# Computed Single-Residue Changes in a Nanobody Against a DUF559 Domain-Containing Protein

Target, DUF559 domain-containing protein from Pseudomonadota: MVPADAKLLKQAKSLRKRSTDAENCLWYYLRAHQLKGYKFKRQVPIGNYIVDFVCIQRKLIVELDGGQHLLNKEYDKDRSAYFSTLSYKVLRFWSDDVLLRTGDVLESIVRCLEES

Starting nanobody: EVQLVESGGGLVQAGGSLGLSCSASGLKDDIGNSGWYRQAPGKQREFVARIFNNGLTFYADTVKGRFTISRDNAKNTVYLQMNSLKPEDTAVYYCSSLNPEGDEYWGQGTLVTVSS

Predicted structure:
Amino acid sequence: MVPADAKLLKQAKSLRKRSTDAENCLWYYLRAHQLKGYKFKRQVPIGNYIVDFVCIQRKLIVELDGGQHLLNKEYDKDRSAYFSTLSYKVLRFWSDDVLLRTGDVLESIVRCLEES
Amino acid sequence: EVQLVESGGGLVQAGGSLGLSCSASGLKDDIGNSGWYRQAPGKQREFVARIFNNGLTFYADTVKGRFTISRDNAKNTVYLQMNSLKPEDTAVYYCSSLNPEGDEYWGQGTLVTVSS
């Protein structure tokens, strides 16, 4: 049986790969205290949520968005409210921004790490 | 197998300049993603500067405008030019290199002493 929509399956696989590539790209820069000496961890449980990246010392969460989060606004609202109760700031970046505008993403992260 | 060797440390008067080098041997790839850290007696190792494979550089706030990191891939060497030195810059300076697989290498350090 030929798949009903091989083009759509190929597009979905490509989107998953770009999201994975963006996560690996950003981690390459964040790991090992490389970004101005700040320590990041990835895939960390905080409460009932798992965050993509976190600097616990500065209470900064960094999350990558491949587009799926826009479809669940209530979940994202509850998630953001929860992290705010713990004094965490949350930065979100599109996967394409991480891959194509990496320098801008890193400068935004540094700016947020060094605020108050 | 992989060895990073710092050189160029020494005694210098405040306001002076000093250039550090870090030569790598045994690397599978170019020295690429490399950085400098320092440790003063009784203190924790702190970030100084980093240059990534794509040429992006970051500096600790305490050295911005005075220190410059650069790299010569042909010589597998990373440099730290230190100008307008202050007694607070006195420390053992370590270079580090992070390969694409995520392995981190460190040199043994070179002492920089800045007298007033």

Every structure and every binding effect described here is computed; none has been measured.

## Step 1: F52S

The parent sequence is, at this point, the starting nanobody, and residues are numbered sequentially along each chain. Its Phe52, in CDR2, packs against target Tyr29 and Gln34. What F52S does to predicted binding is weaken it, by a large margin. No reliable placement emerges for Ser52. The likely reason is that a small polar side chain cannot replace the broad nonpolar surface of Phe. The parent sequence stays unchanged.

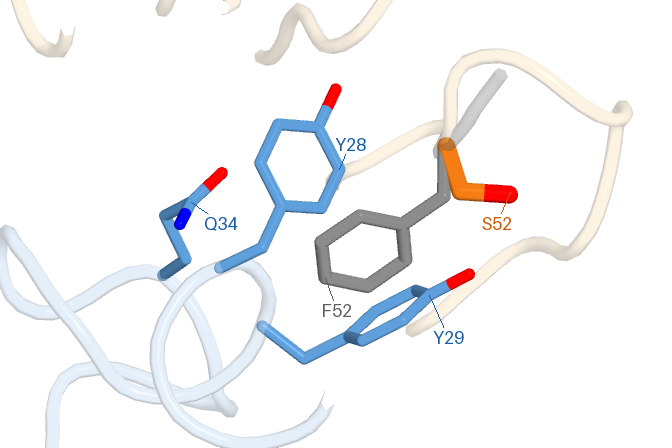
F52S, with the old side chain in gray, the new one in orange and target Tyr28, Tyr29 and Gln34 in blue; the variant is laid onto the earlier design's pose. Each close-up shows one of several predicted models, with close polar atoms joined by dashes; the discussion ignores those that don't recur across predictions.

## Step 2: F52T

The same Phe52, with the same contacts to target Tyr29 and Gln34, now becomes Thr. The predicted call on F52T is that it greatly reduces binding. The model again finds no dependable position for the new residue. Thr is slightly larger than Ser but still lacks an aromatic ring, which probably leaves the two target residues poorly covered. The change is not kept.

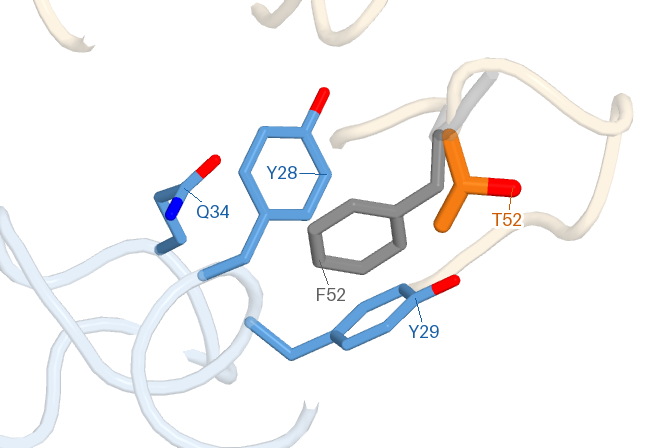
F52T beside target Tyr28, Tyr29 and Gln34, with the variant laid onto the earlier design's pose.

## Step 3: N33L

Asn33, in CDR1, hydrogen-bonds to target Tyr28 and Gln34 and also packs on Tyr28. The predicted affinity of the N33L variant for the target decreases sharply. Leu33 has no trustworthy modelled pose. Leu is similar in size to Asn but cannot form side-chain hydrogen bonds, so the loss of polar contact is a plausible cause. The parent sequence stands.

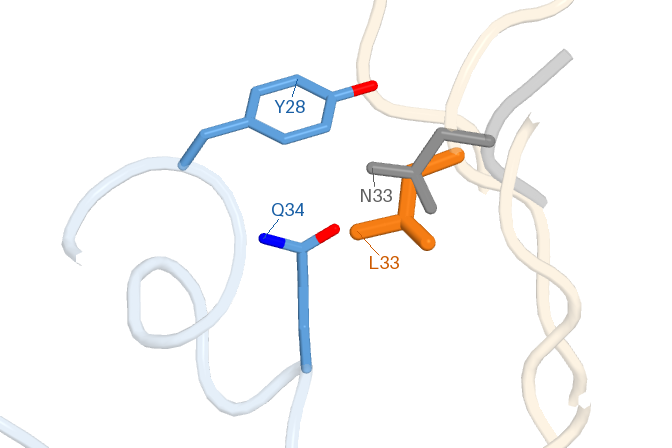
N33L beside target Tyr28 and Gln34, with the variant laid onto the earlier design's pose.

## Step 4: F52L

This change keeps position 52 nonpolar but removes the ring that packs on target Tyr29 and Gln34. Should F52L be adopted, the target is expected to be held far more weakly. Leu52 cannot be placed with confidence. Since Leu is nonpolar, greasiness alone appears insufficient here; the size and aromatic character of Phe seem to matter. The change is dropped.

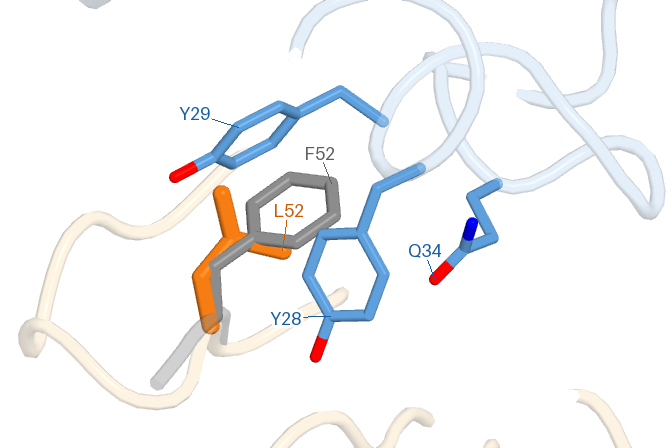
F52L beside target Tyr28, Tyr29 and Gln34, with the variant laid onto the earlier design's pose.

## Step 5: E104G

Glu104, in CDR3, makes only light contact with target Ala32. Versus the parent sequence, the E104G variant is probably the weaker binder, by a plain margin. The model offers no convincing pose for Gly104. Gly removes both the side chain and its negative charge, but so slight a contact does not by itself explain the result. Glu104 remains.

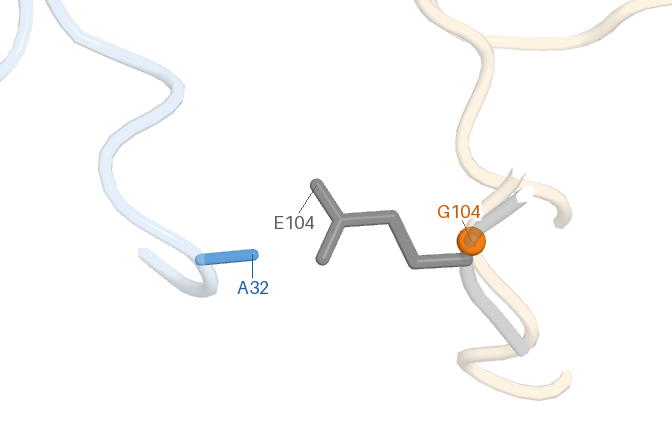
E104G beside target Ala32.

## Step 6: N33T

Asn33 is again the residue replaced, with its hydrogen bonds to target Tyr28 and Gln34 at stake. What N33T does to predicted binding is weaken it greatly. No firm pose is found for Thr33. Thr is polar, yet its single hydroxyl is probably a poor substitute for the amide of Asn, which has two polar groups. Asn33 is retained.

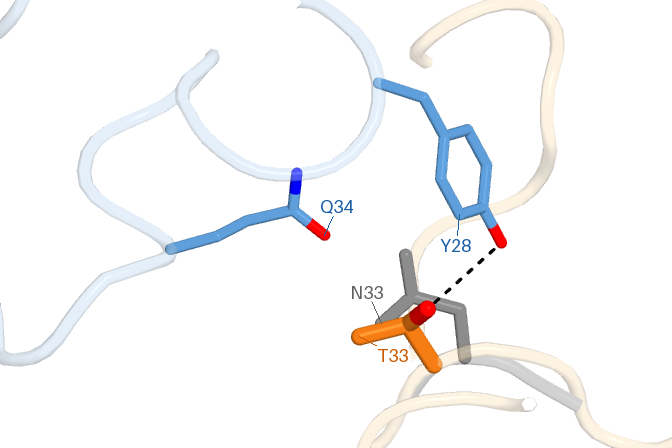
N33T beside target Tyr28 and Gln34.

## Step 7: Y59W

Tyr59, at the end of CDR2, reaches target Lys36 through a backbone hydrogen bond. The predicted call on Y59W is that it enhances binding, by a plain margin. Trp59 keeps that backbone bond. Elsewhere, binder Leu98 gains a backbone hydrogen bond to target Tyr28 and packs on it, while binder Lys64 no longer sits close to the like-charged Lys36. The larger aromatic side chain may favor this arrangement, though its own contacts do not show how. Y59W is carried forward into the parent sequence.

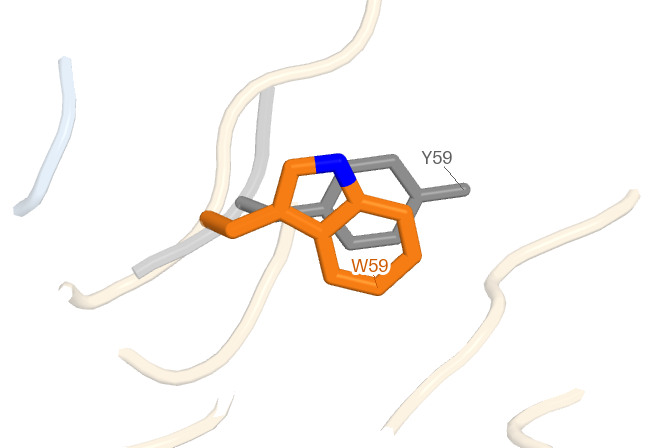
Y59W, where no target residue lies close enough to be drawn.

## Step 8: F58R

Phe58, in CDR2, packs on target Leu35, Lys36, Leu106 and Val110. The predicted affinity of the F58R variant for the target decreases sharply. Arg58 has no reliable pose. Arg gives up the aromatic ring in a largely nonpolar setting and brings a positive charge toward Lys36, a poor match on both counts. Phe58 stays.

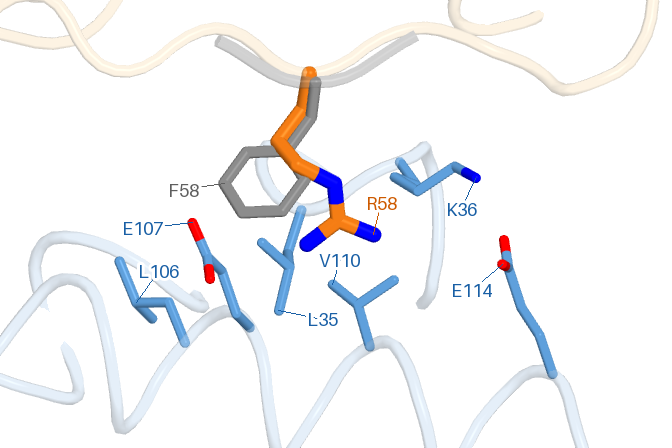
F58R beside target Leu35, Lys36, Leu106, Glu107, Val110 and Glu114, with the variant laid onto the earlier design's pose.

## Step 9: P100N

Pro100, in CDR3, lightly touches target Tyr28. Should P100N be adopted, the target is expected to be held more weakly. Asn100 grazes both Tyr28 and Arg31, binder Leu98 packs on Ala32, and the backbone of binder Asn99 bonds to Arg31. Against these gains, binder Arg50 loses its hydrogen bond to Gln34, Phe47 its packing on Gly37, and Leu56 its packing on Leu106. Replacing rigid Pro may loosen the loop and favor this less suitable arrangement. The change is not kept.

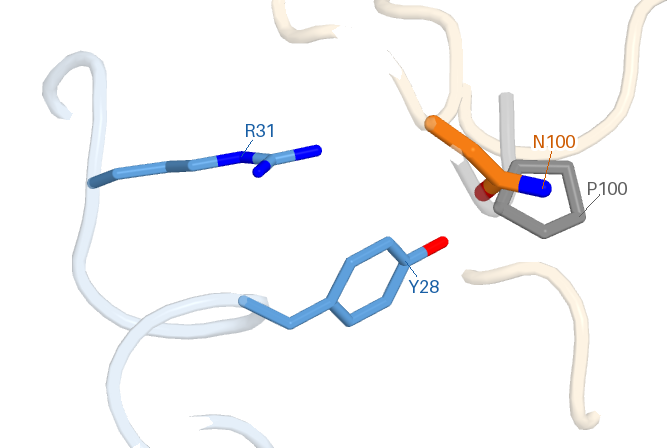
P100N beside target Tyr28 and Arg31.

## Step 10: N99T

Asn99, in CDR3, contacts target Tyr28 through a backbone hydrogen bond. Versus the parent sequence, the N99T variant is probably an equally good binder. Thr99 makes the same backbone bond. Because the contact does not depend on the side chain, exchanging one modest polar residue for another plausibly costs little. With no predicted gain, Asn99 remains in the parent sequence.

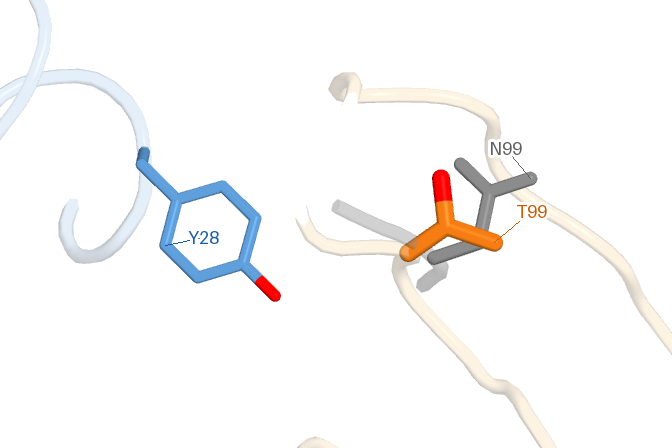
N99T beside target Tyr28.

## Step 11: N33V

Asn33 still hydrogen-bonds to target Tyr28 and Gln34 and packs on Tyr28. What N33V does to predicted binding is weaken it, again by a large margin. Val33 lacks a credible pose. Like Leu, Val has no polar side-chain group with which to satisfy these two target residues, which probably accounts for the loss. The parent sequence is unchanged.

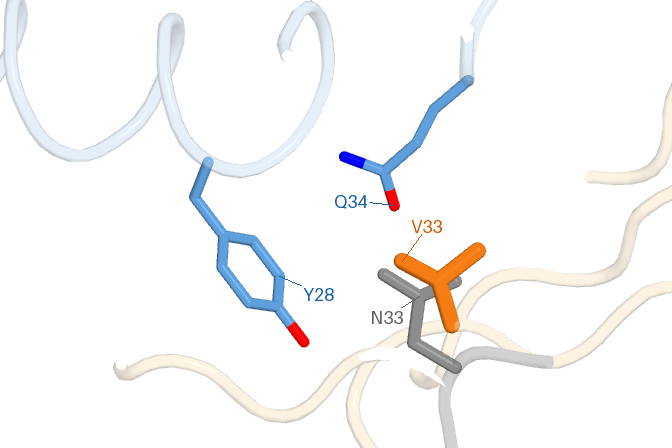
N33V beside target Tyr28 and Gln34.

## Step 12: L98E

Leu98, in CDR3, packs on target Tyr28 and Arg31 and makes a backbone hydrogen bond to Tyr28. The predicted call on L98E is that it reduces binding. Glu98 does form a salt bridge with Arg31 and a hydrogen bond to Gln34, and the backbone of binder Asn99 bonds to Arg31. However, both contacts with Tyr28 disappear from position 98. The new charge pairing apparently does not repay the loss of nonpolar contact, and Leu98 is kept.

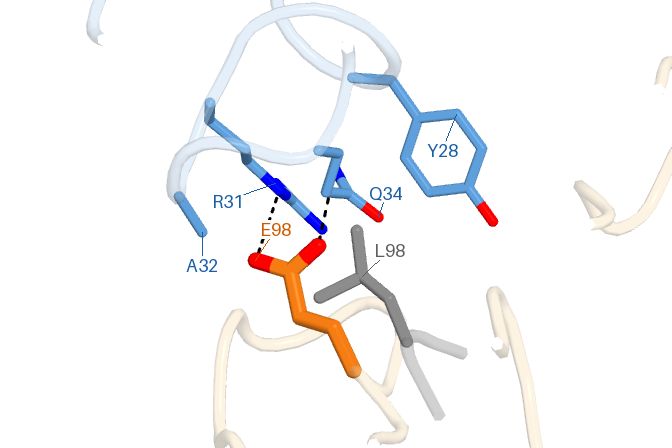
L98E beside target Tyr28, Arg31, Ala32 and Gln34.

## Step 13: N33Y

Here the Asn33 that bonds to target Tyr28 and Gln34 gives way to a large aromatic residue. The predicted affinity of the N33Y variant for the target decreases sharply. Tyr33 cannot be placed with confidence. Tyr carries a hydroxyl, but its bulk probably does not fit the space occupied by the smaller Asn. The change is set aside.

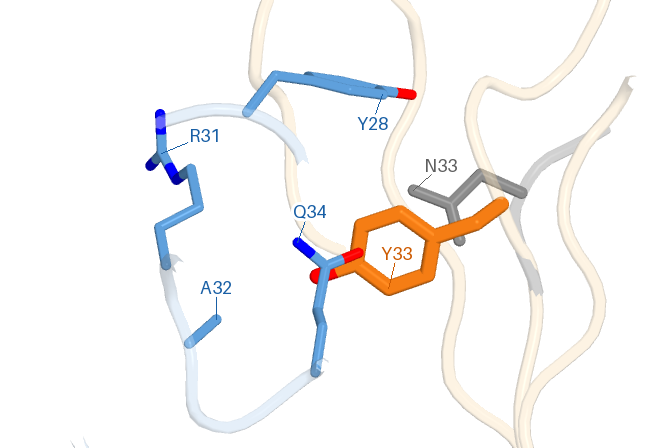
N33Y beside target Tyr28, Arg31, Ala32 and Gln34, with the variant laid onto the earlier design's pose.

## Step 14: R50P

Arg50, in CDR2, hydrogen-bonds to target Gln34 and packs on it. Should R50P be adopted, the target is expected to be held more weakly. Pro50 only grazes Gln34. Binder Asn33 rearranges, exchanging its former side-chain bond to Tyr28 for bonds involving backbone and adding packing on Tyr29. Pro has no polar side chain to replace the lost bond to Gln34, a likely source of the penalty. Arg50 stays.

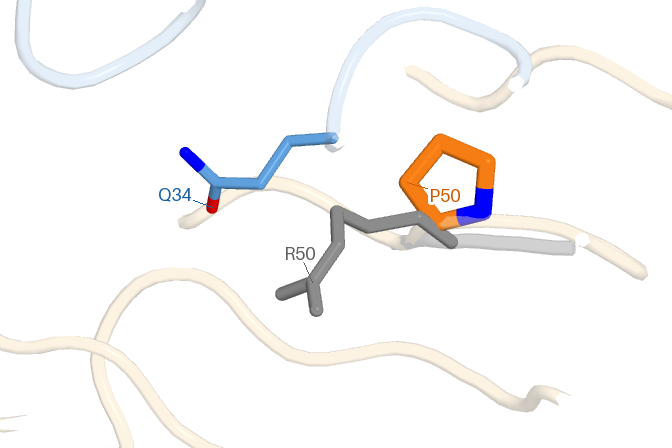
R50P beside target Gln34.

## Step 15: F58L

Phe58 packs on target Leu35, Lys36, Leu106 and Val110, and Leu preserves its nonpolar character but not its ring. Versus the parent sequence, the F58L variant is probably much the weaker binder. Leu58 has no dependable pose. The smaller side chain likely fills this nonpolar patch less completely. Phe58 is retained.

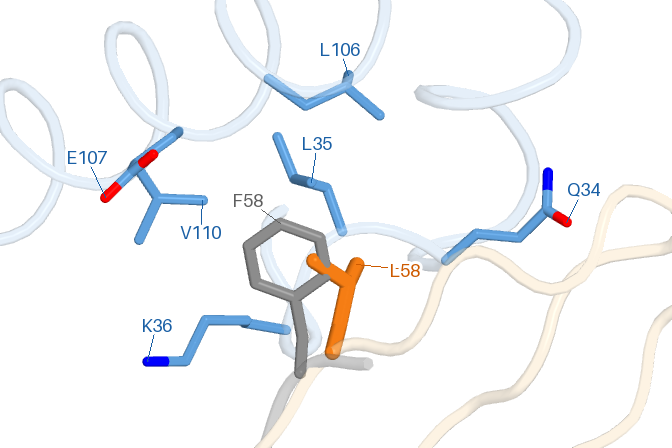
F58L beside target Gln34, Leu35, Lys36, Leu106, Glu107 and Val110.

## Step 16: N53F

Asn53, in CDR2, lightly touches target Tyr28. What N53F does to predicted binding is weaken it. Phe53 packs on Tyr28, and the backbone of binder Pro100 gains a bond to Arg31. In exchange, binder Asn33 loses its packing on Tyr28, Arg50 its hydrogen bond to Gln34, and Leu56 its packing on Leu106. The bulky ring probably gains its own contact at the expense of its neighbors. Asn53 remains.

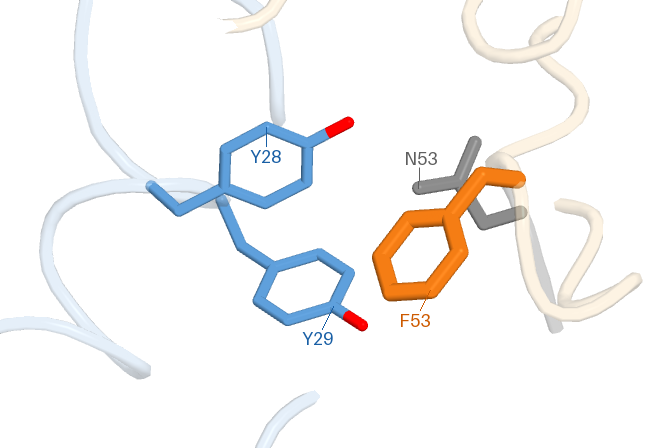
N53F beside target Tyr28 and Tyr29.

## Step 17: E104D

Glu104 makes slight contact with target Ala32, and Asp keeps its negative charge on a shorter side chain. The predicted call on E104D is that it reduces binding. Asp104 touches Ala32 just as lightly, so the contacts do not explain the result. Side-chain length may matter here, since charge is conserved. The parent sequence stands.

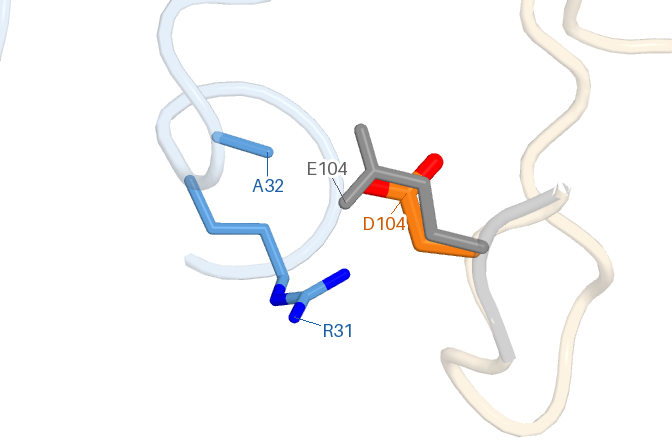
E104D beside target Arg31 and Ala32.

## Step 18: L56S

Leu56, in CDR2, packs on target Leu106. The predicted affinity of the L56S variant for the target increases, by a plain margin. Ser56 only brushes Gly103, but binder Phe52 now packs on Leu106. The smaller side chain may make room for Phe52 to take over that contact. L56S joins Y59W in the parent sequence.

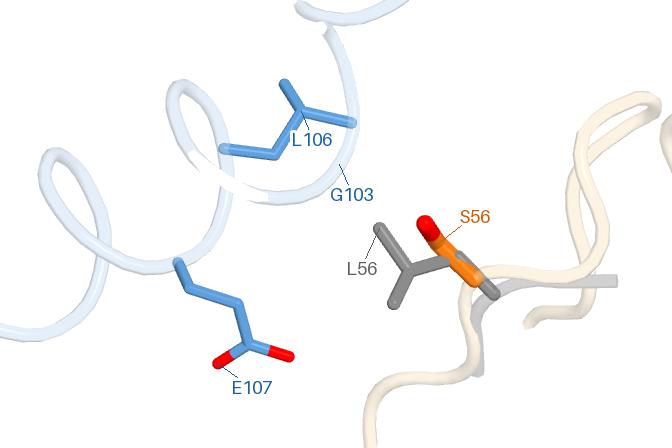
L56S beside target Gly103, Leu106 and Glu107.

## Final design

The overall best design carries Y59W and L56S, and is predicted to bind far better than the starting nanobody. Its modelled interface carries moderate confidence.

Final nanobody: EVQLVESGGGLVQAGGSLGLSCSASGLKDDIGNSGWYRQAPGKQREFVARIFNNGSTFWADTVKGRFTISRDNAKNTVYLQMNSLKPEDTAVYYCSSLNPEGDEYWGQGTLVTVSS

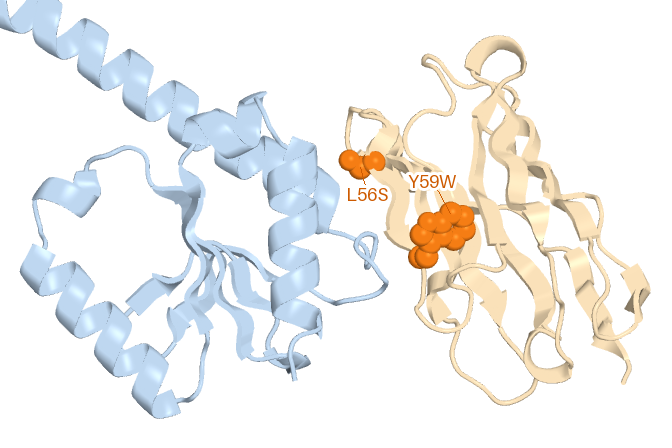
The whole final complex, with the target in pale blue, the binder in pale orange and the side chains that differ from the start as orange spheres.

## What this target wants from a binder

The predictions favor large aromatic side chains at positions 52 and 58, set against target Tyr29, Gln34, Leu35, Lys36, Leu106 and Val110. Leu fails at both positions, so being nonpolar is not enough. Position 33 favors Asn, facing Tyr28 and Gln34; nonpolar, hydroxyl-bearing and bulky replacements all fare far worse.

Position 50 favors Arg over Pro, consistent with a polar partner for Gln34. Position 98 favors nonpolar Leu over Glu, even though Glu can pair with Arg31. Trp is preferred to Tyr at position 59, and small Ser to Leu at position 56, perhaps because it frees Phe52 to reach Leu106.

Position 99 tolerates Thr, in keeping with its backbone contact. Pro100 and Glu104 are best left alone, although the reason at 104 is unclear. What to avoid is a bulky ring at position 53, a positive charge at 58 near Lys36, and any new contact that costs Asn33 or Arg50 its own.